# Fitting an antibody to a VOC domain

A glutamate projects from a strand of our target, a VOC domain-containing protein from a mine drainage metagenome. It shares the binding site with aromatic rings, small hydrophobic side chains and several arginines.

Target sequence: MNATSAMTLTRLVLGVSDIEISERFYRDVLGLPTQRSGDTVTVRWPAFTLELHERPPSDRGKFSFGFQVGAAADVDLWAQRLRAARADIVSGPATHGSSRSLFCVDPDNYEIEIFFAG

Starting antibody Fv: VH: EVKLDETGGGLVQPGRPMKLSCVASGFLEDLRQTNWVRQSPEKGLEWVAQITAESHNGETYYSDSVKGRFTISRDDSKSSVYLQMNNLRVEDMGIYYCTGLKGDFMYWGQGTSVTVSS VL: DVVMTQTPLSLPVSLGDQASISCRSSQSFSGPFFIRLFRWYLQKPGQSPKVLIYKVSKRASGVPDRFSGSGSGTDFTLKISRVEAEDLGVYFCSQSYDHTYTFGGGTKLEIK

Computed backbone of the complex, before any changes:
Amino acid sequence: MNATSAMTLTRLVLGVSDIEISERFYRDVLGLPTQRSGDTVTVRWPAFTLELHERPPSDRGKFSFGFQVGAAADVDLWAQRLRAARADIVSGPATHGSSRSLFCVDPDNYEIEIFFAG
Amino acid sequence: EVKLDETGGGLVQPGRPMKLSCVASGFLEDLRQTNWVRQSPEKGLEWVAQITAESHNGETYYSDSVKGRFTISRDDSKSSVYLQMNNLRVEDMGIYYCTGLKGDFMYWGQGTSVTVSS
Amino acid sequence: DVVMTQTPLSLPVSLGDQASISCRSSQSFSGPFFIRLFRWYLQKPGQSPKVLIYKVSKRASGVPDRFSGSGSGTDFTLKISRVEAEDLGVYFCSQSYDHTYTFGGGTKLEIK
């Protein structure tokens, strides 16, 4: 593919107020492979990195990011997991056309979508 | 900063309908949720209804005291949220505030007065 | 149904006094991953409520450090270390759960 002709989005950095609480949420509630180094938590996928840094969360308007899952039923399993962890689901699970999604929030009120694209 | 401007209040006889409007500065979609909250000397502050952003499927929620009589709706092209109040009762009277959640902050309008009197 | 019980209902003070306002929730809001949407509001005469404290203990922008919030589980407290004239009004606690909001009955802070 044409790797030399286009920019690729590969990193997102967020400020969080308590890195230990955020680490537990992303590691234990979302089941993500977190790595902790001082005041930073990093989650790496082959093509993308999420970094959490301990500093005041950004003031923001409309902002969310999403985790895609493989089946519509997986969205409901994640809802069950989030409820068991006492995570805050702010919308769904709901079906829209062939897609299914929910929105939850992390400890700093960042909106997170978990979705099946259909 | 979000400004919310309520209109539509006034004097109404029991059993009659009334419609309240709330216009938000900026984009209504930037508010994760918009609510109506009312205030009376007898009951203090009382949450009435909520509608979520369109990206969250515009889900609606109602307090038990108004369920079946009140309808919250939104029109993003007018940056507006509405409360249709049917079969009004004396216990519905009070100051009605439009509120909006953006990030960690709940913004409040100035309120519109609803008087229910025979 | 969550009930918020606020005490006292009226709190007469002299300027410069400490003030303490309690709020008790009928449901425990504990969890290691989420800060409860517990807020303190101040409503001055003729105005709508304004957020004073959010996430139990964080001051809203522009709120002086003489205000402090604390609490966990079912018991929450707002303290004012030195009351000033601009602090007078009605204080409300509030929390949200599952798309609903519940408010305390209010505490009127007034000059005795």

All structures and binding effects here are computed, not measured. Residues are numbered sequentially along each chain, without an antibody numbering scheme.

## Trial 1

Heavy-chain Asp104, in CDR-H3, hydrogen-bonds to target Asn109. What happens if we mutate aspartate 104 to lysine?

Result: Predicted affinity decreases, and aspartate stays. The mutant cannot be placed reliably, so its contacts offer no explanation.

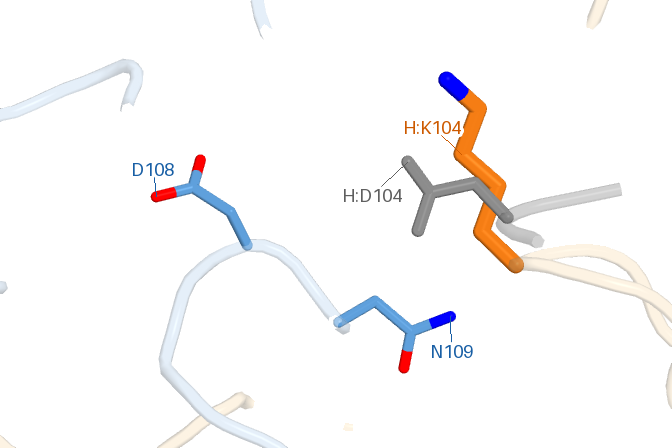
Heavy-chain aspartate 104 to lysine near target Asp108 and Asn109, with the old side chain gray, the new one orange and target residues blue. Here and below, any dashes link polar atoms that lie close in one sampled model; the description keeps to bonds found in a majority of the models.

## Trial 2

Light-chain Ile35, in CDR-L1, makes no consistent contact with the target. What comes of changing isoleucine 35 to tryptophan?

Result: Predicted affinity is essentially unchanged, so isoleucine remains. Tryptophan reaches target Ile21, but heavy-chain Arg32 trades its salt bridge with target Glu111 for one with Asp88. Gains and losses may cancel.

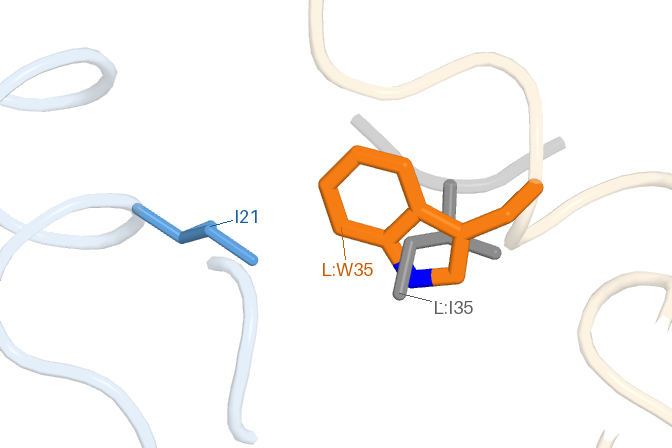
Light-chain isoleucine 35 to tryptophan near target Ile21, with the old binder overlaid on the new pose.

## Trial 3

Heavy-chain Asn57, in CDR-H2, only grazes target Ser91, Ala94 and His96. How does asparagine 57 to tyrosine fare?

Result: The mutation is computed to be favorable and is kept. The ring lies against target His96 and Phe103, probably covering an aromatic patch that asparagine leaves open. Nearby, heavy-chain Glu59 shifts from target Ser91 and Gly92 to Ala94 and His96.

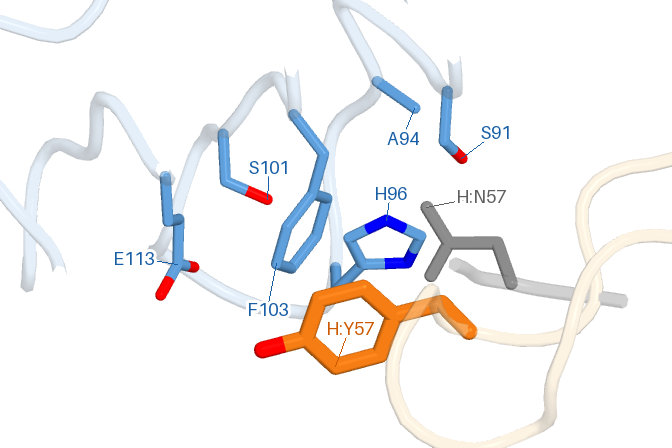
Heavy-chain asparagine 57 to tyrosine among target Ser91, Ala94, His96 and Phe103.

## Trial 4

Heavy-chain Arg32, in CDR-H1, rests against target Val90, forms a salt bridge with Glu111 and hydrogen-bonds to the Asn109 backbone. What would you expect from arginine 32 to asparagine?

Result: Predicted affinity decreases, and arginine stays. Asparagine manages only a hydrogen bond to target Glu111, suggesting that length, positive charge or both matter here.

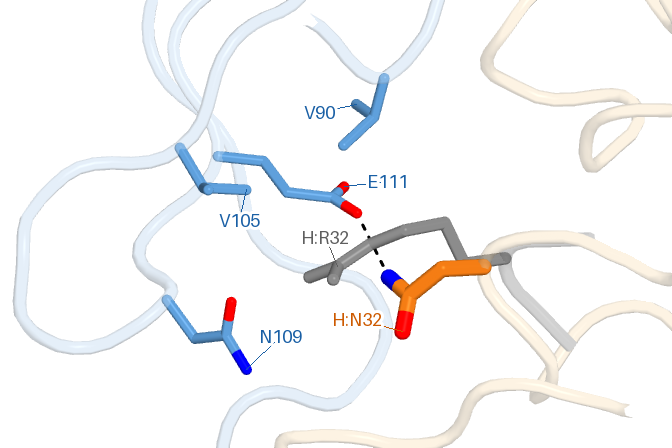
Heavy-chain arginine 32 to asparagine near target Val90, Val105, Asn109 and Glu111.

## Trial 5

Heavy-chain Arg32 therefore still touches target Val90, Asn109 and Glu111. What about arginine 32 to histidine?

Result: This is computed to be unfavorable and is dropped. Histidine touches and hydrogen-bonds to target Glu111 but misses Val90. Short and mostly neutral, it probably shares asparagine's limitations.

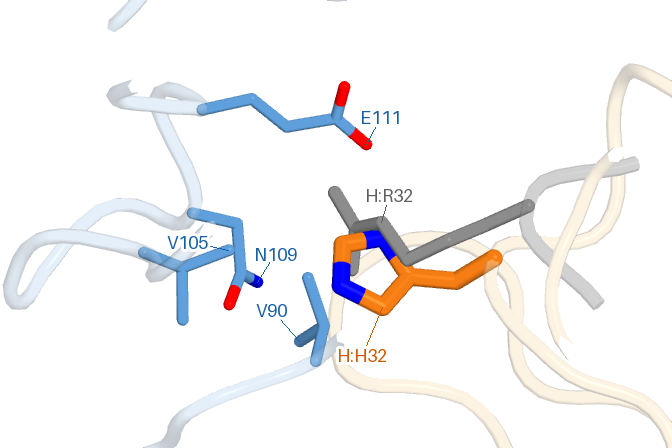
Heavy-chain arginine 32 to histidine near target Val90, Val105, Asn109 and Glu111.

## Trial 6

Heavy-chain Ser55, in CDR-H2, now just brushes target Lys62 and Phe103. What does serine 55 to arginine do?

Result: Predicted affinity increases, and arginine carries forward. It forms a salt bridge with target Glu111, while heavy-chain Arg32 gains one with target Asp88. Pairing both acids plausibly outweighs the lost bridge between heavy-chain Glu29 and target Lys62.

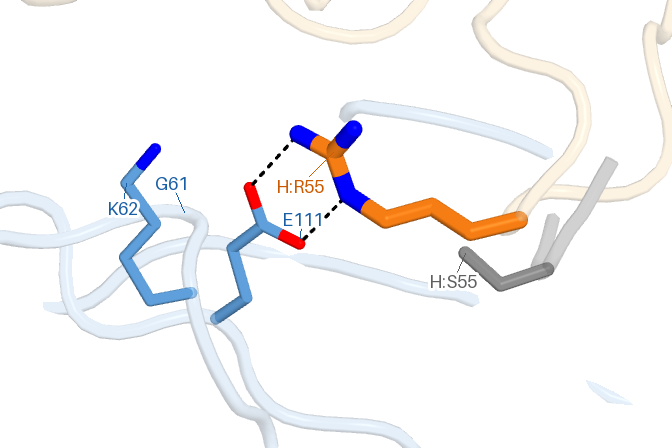
Heavy-chain serine 55 to arginine near target Gly61, Lys62 and Glu111.

## Trial 7

Heavy-chain Tyr57 lies against target His96 and Phe103. What happens when tyrosine 57 to phenylalanine removes its hydroxyl?

Result: The mutation is computed to be about neutral, and tyrosine stays. Phenylalanine keeps both contacts, so the ring appears to do most of the work.

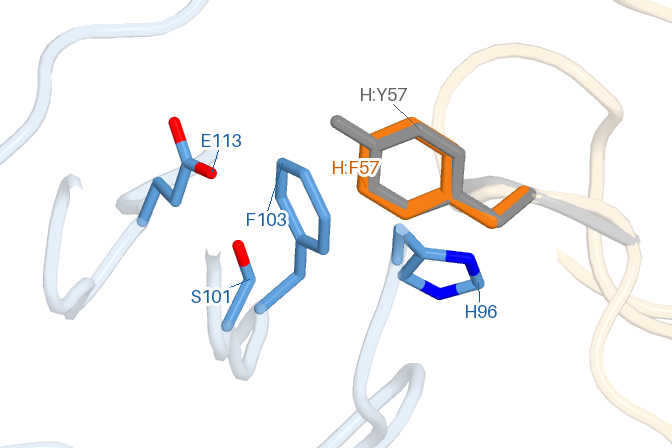
Heavy-chain tyrosine 57 to phenylalanine near target His96, Ser101, Phe103 and Glu113.

## Trial 8

Heavy-chain Thr52, in CDR-H2, hydrogen-bonds to target Ser91, and light-chain Pro32, in CDR-L1, leans on target Ile21 and Arg24. How do threonine 52 to arginine and proline 32 to threonine fare together?

Result: Predicted affinity decreases, and neither is kept. The new arginine engages target Val90, and the new threonine meets target Arg86. Heavy-chain His56 loses its backbone hydrogen bond to target Ser91, and heavy-chain Tyr57 leaves target Phe103. Both loops seem disturbed, but we cannot blame either mutation alone.

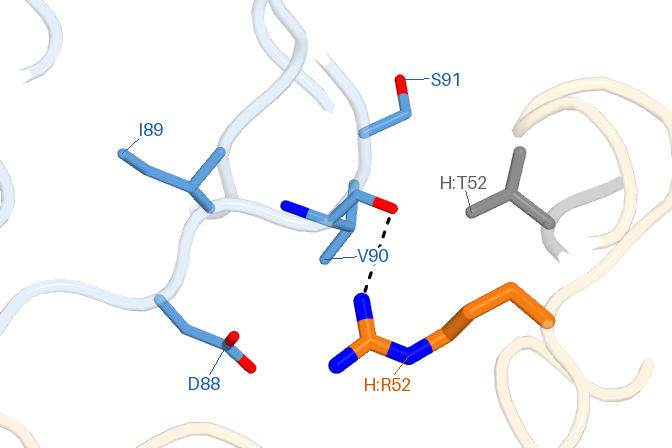
Heavy-chain threonine 52 to arginine near target Asp88, Ile89, Val90 and Ser91.

## Trial 9

Light-chain Ser28, in CDR-L1, makes only glancing contact with target Arg86. What follows from serine 28 to alanine?

Result: Predicted affinity holds about steady, and serine remains. Alanine's contact is equally faint, suggesting that the hydroxyl contributes little.

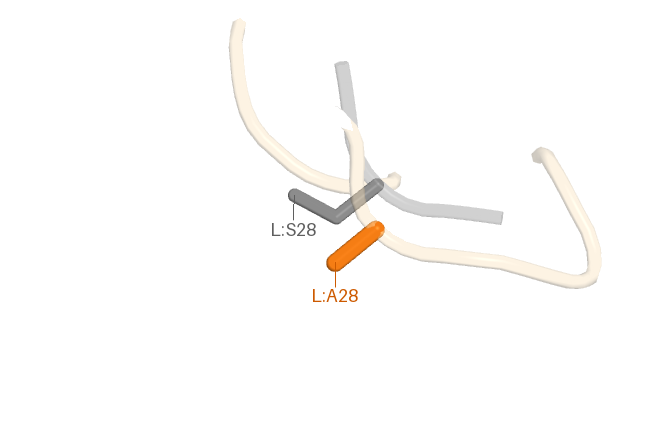
Light-chain serine 28 to alanine, with no target residue near enough to be drawn.

## Trial 10

Heavy-chain Gly103, in CDR-H3, scarcely reaches target Asn109. What is your guess for glycine 103 to leucine?

Result: Leucine is computed to be favorable and joins the best design so far. It nestles against target Arg60 and Asn109. Even polar residues have carbon segments, and leucine probably covers surface that glycine cannot.

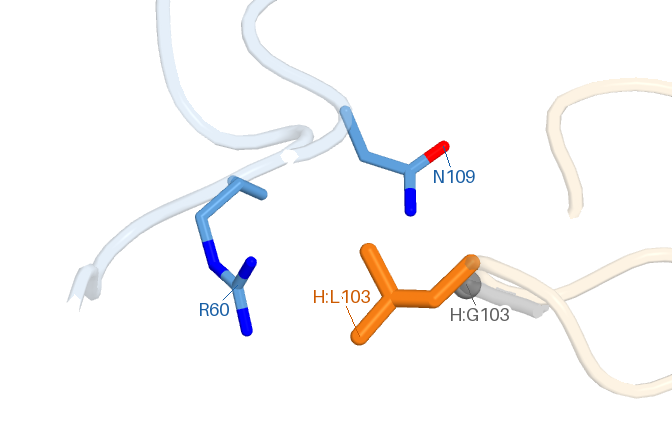
Heavy-chain glycine 103 to leucine beside target Arg60 and Asn109.

## Trial 11

Heavy-chain Arg55 touches target Gly61 and pairs with Glu111, close to Lys62. What if we reverse its charge with arginine 55 to glutamate?

Result: Predicted affinity decreases, so arginine stays. Glutamate forms a salt bridge with target Lys62 instead, while heavy-chain Arg32 loses target Asp88 and heavy-chain Leu103 loses target Arg60. The new bridge apparently does not repay these losses.

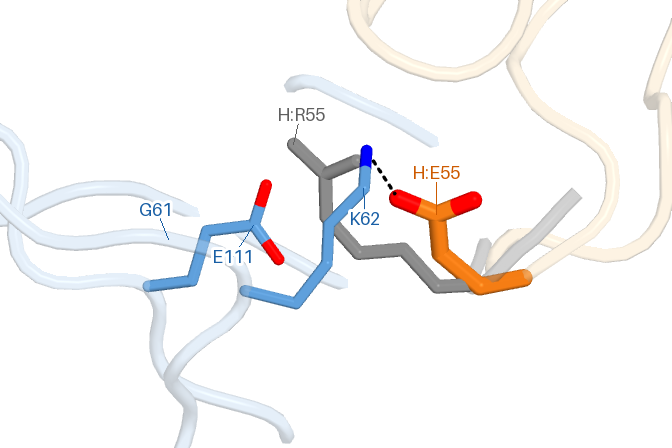
Heavy-chain arginine 55 to glutamate near target Gly61, Lys62 and Glu111.

## Trial 12

Heavy-chain Tyr57 covers target His96 and Phe103, and heavy-chain Leu103 touches target Arg60 and Asn109. What happens with tyrosine 57 to glutamate plus leucine 103 to aspartate?

Result: The pair is computed to be strongly unfavorable and is discarded. Glutamate keeps target His96 but loses Phe103, aspartate forms a salt bridge with target Arg60, and heavy-chain Thr52 lets go of target Ser91. Lost packing and the cost of stripping water from two charges are likely causes, though each mutation's share is unknown.

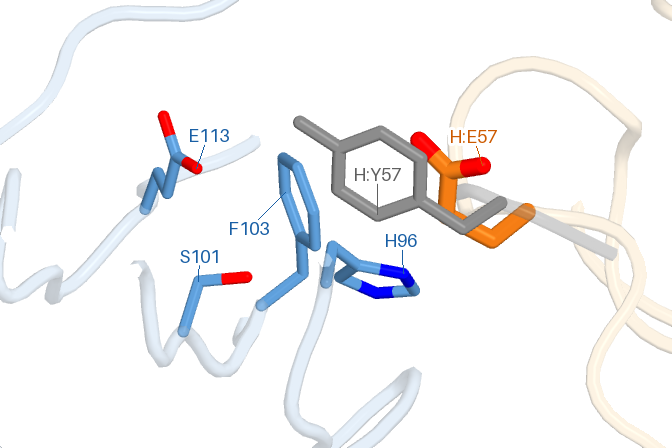
Heavy-chain tyrosine 57 to glutamate near target His96, Ser101, Phe103 and Glu113.

## Trial 13

Heavy-chain Arg55 contacts target Gly61 and Glu111, and heavy-chain Tyr57 contacts target His96 and Phe103. How does arginine 55 to serine combine with tyrosine 57 to phenylalanine?

Result: Predicted affinity decreases sharply, and neither carries forward. Phenylalanine preserves the ring contacts, but serine merely skims target Phe103. Heavy-chain Arg32 takes over target Glu111 and abandons Asp88. Because phenylalanine alone is about neutral in trial 7, losing arginine is probably the main cost.

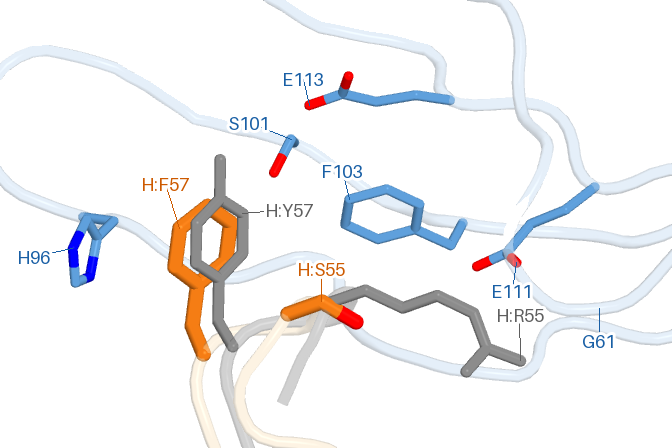
Heavy-chain arginine 55 to serine and tyrosine 57 to phenylalanine near target Gly61, His96, Phe103 and Glu111.

## Trial 14

Heavy-chain Arg32 pairs with target Asp88 and lies against Val90 and Val105. Light-chain Tyr97, in CDR-L3, touches target Arg86. What do arginine 32 to lysine and tyrosine 97 to phenylalanine do together?

Result: Predicted affinity increases, and both are kept. Lysine retains target Val90 and hydrogen-bonds to Asn109, giving up the Asp88 bridge. Phenylalanine contacts target Arg83 as well as Arg86, and heavy-chain Gln33 now engages target Val90. Either mutation, or both, could be responsible.

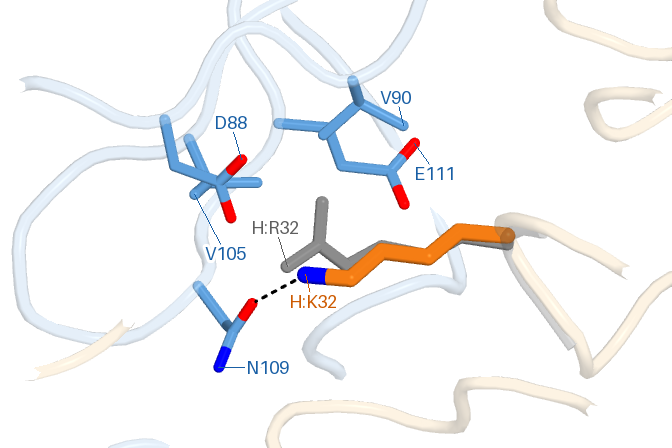
Heavy-chain arginine 32 to lysine among target Asp88, Val90, Val105, Asn109 and Glu111.

## What does this target want?

The best design overall has far higher predicted affinity than the start, with a confidently modelled interface. Its new residues are heavy-chain Lys32, Arg55, Tyr57 and Leu103, and light-chain Phe97.

Final sequence: VH: EVKLDETGGGLVQPGRPMKLSCVASGFLEDLKQTNWVRQSPEKGLEWVAQITAERHYGETYYSDSVKGRFTISRDDSKSSVYLQMNNLRVEDMGIYYCTGLKLDFMYWGQGTSVTVSS VL: DVVMTQTPLSLPVSLGDQASISCRSSQSFSGPFFIRLFRWYLQKPGQSPKVLIYKVSKRASGVPDRFSGSGSGTDFTLKISRVEAEDLGVYFCSQSFDHTYTFGGGTKLEIK

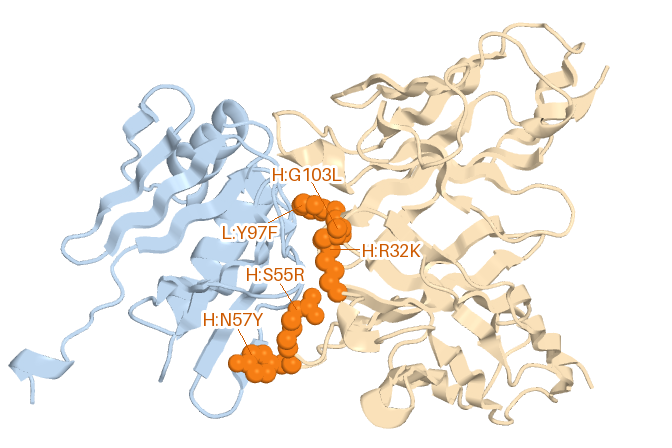
The final complex, with the target pale blue, the binder pale orange and the mutated side chains as orange spheres.

On the heavy chain, the predictions favor arginine at 55 for target Glu111, an aromatic ring at 57 for target His96 and Phe103, and leucine at 103 against target Arg60 and Asn109. Position 32 seems to need a long, positive side chain that reaches target Val90. Heavy-chain Thr52 and His56 support this arrangement by holding target Ser91.

The light chain is less thoroughly tested. In the model, its Phe33 covers the target's helical patch around Ile21, Phe25 and Val29, its Arg36 hydrogen-bonds to the backbone of target Asp106 and Pro107, and its Phe29, Phe34 and Phe97 gather around target Arg86.

The predictions disfavor short, neutral residues at heavy-chain 32, serine or glutamate at 55, lysine at 104, and acids at 57 and 103 together. They also caution against gaining a salt bridge at the expense of the packing around it.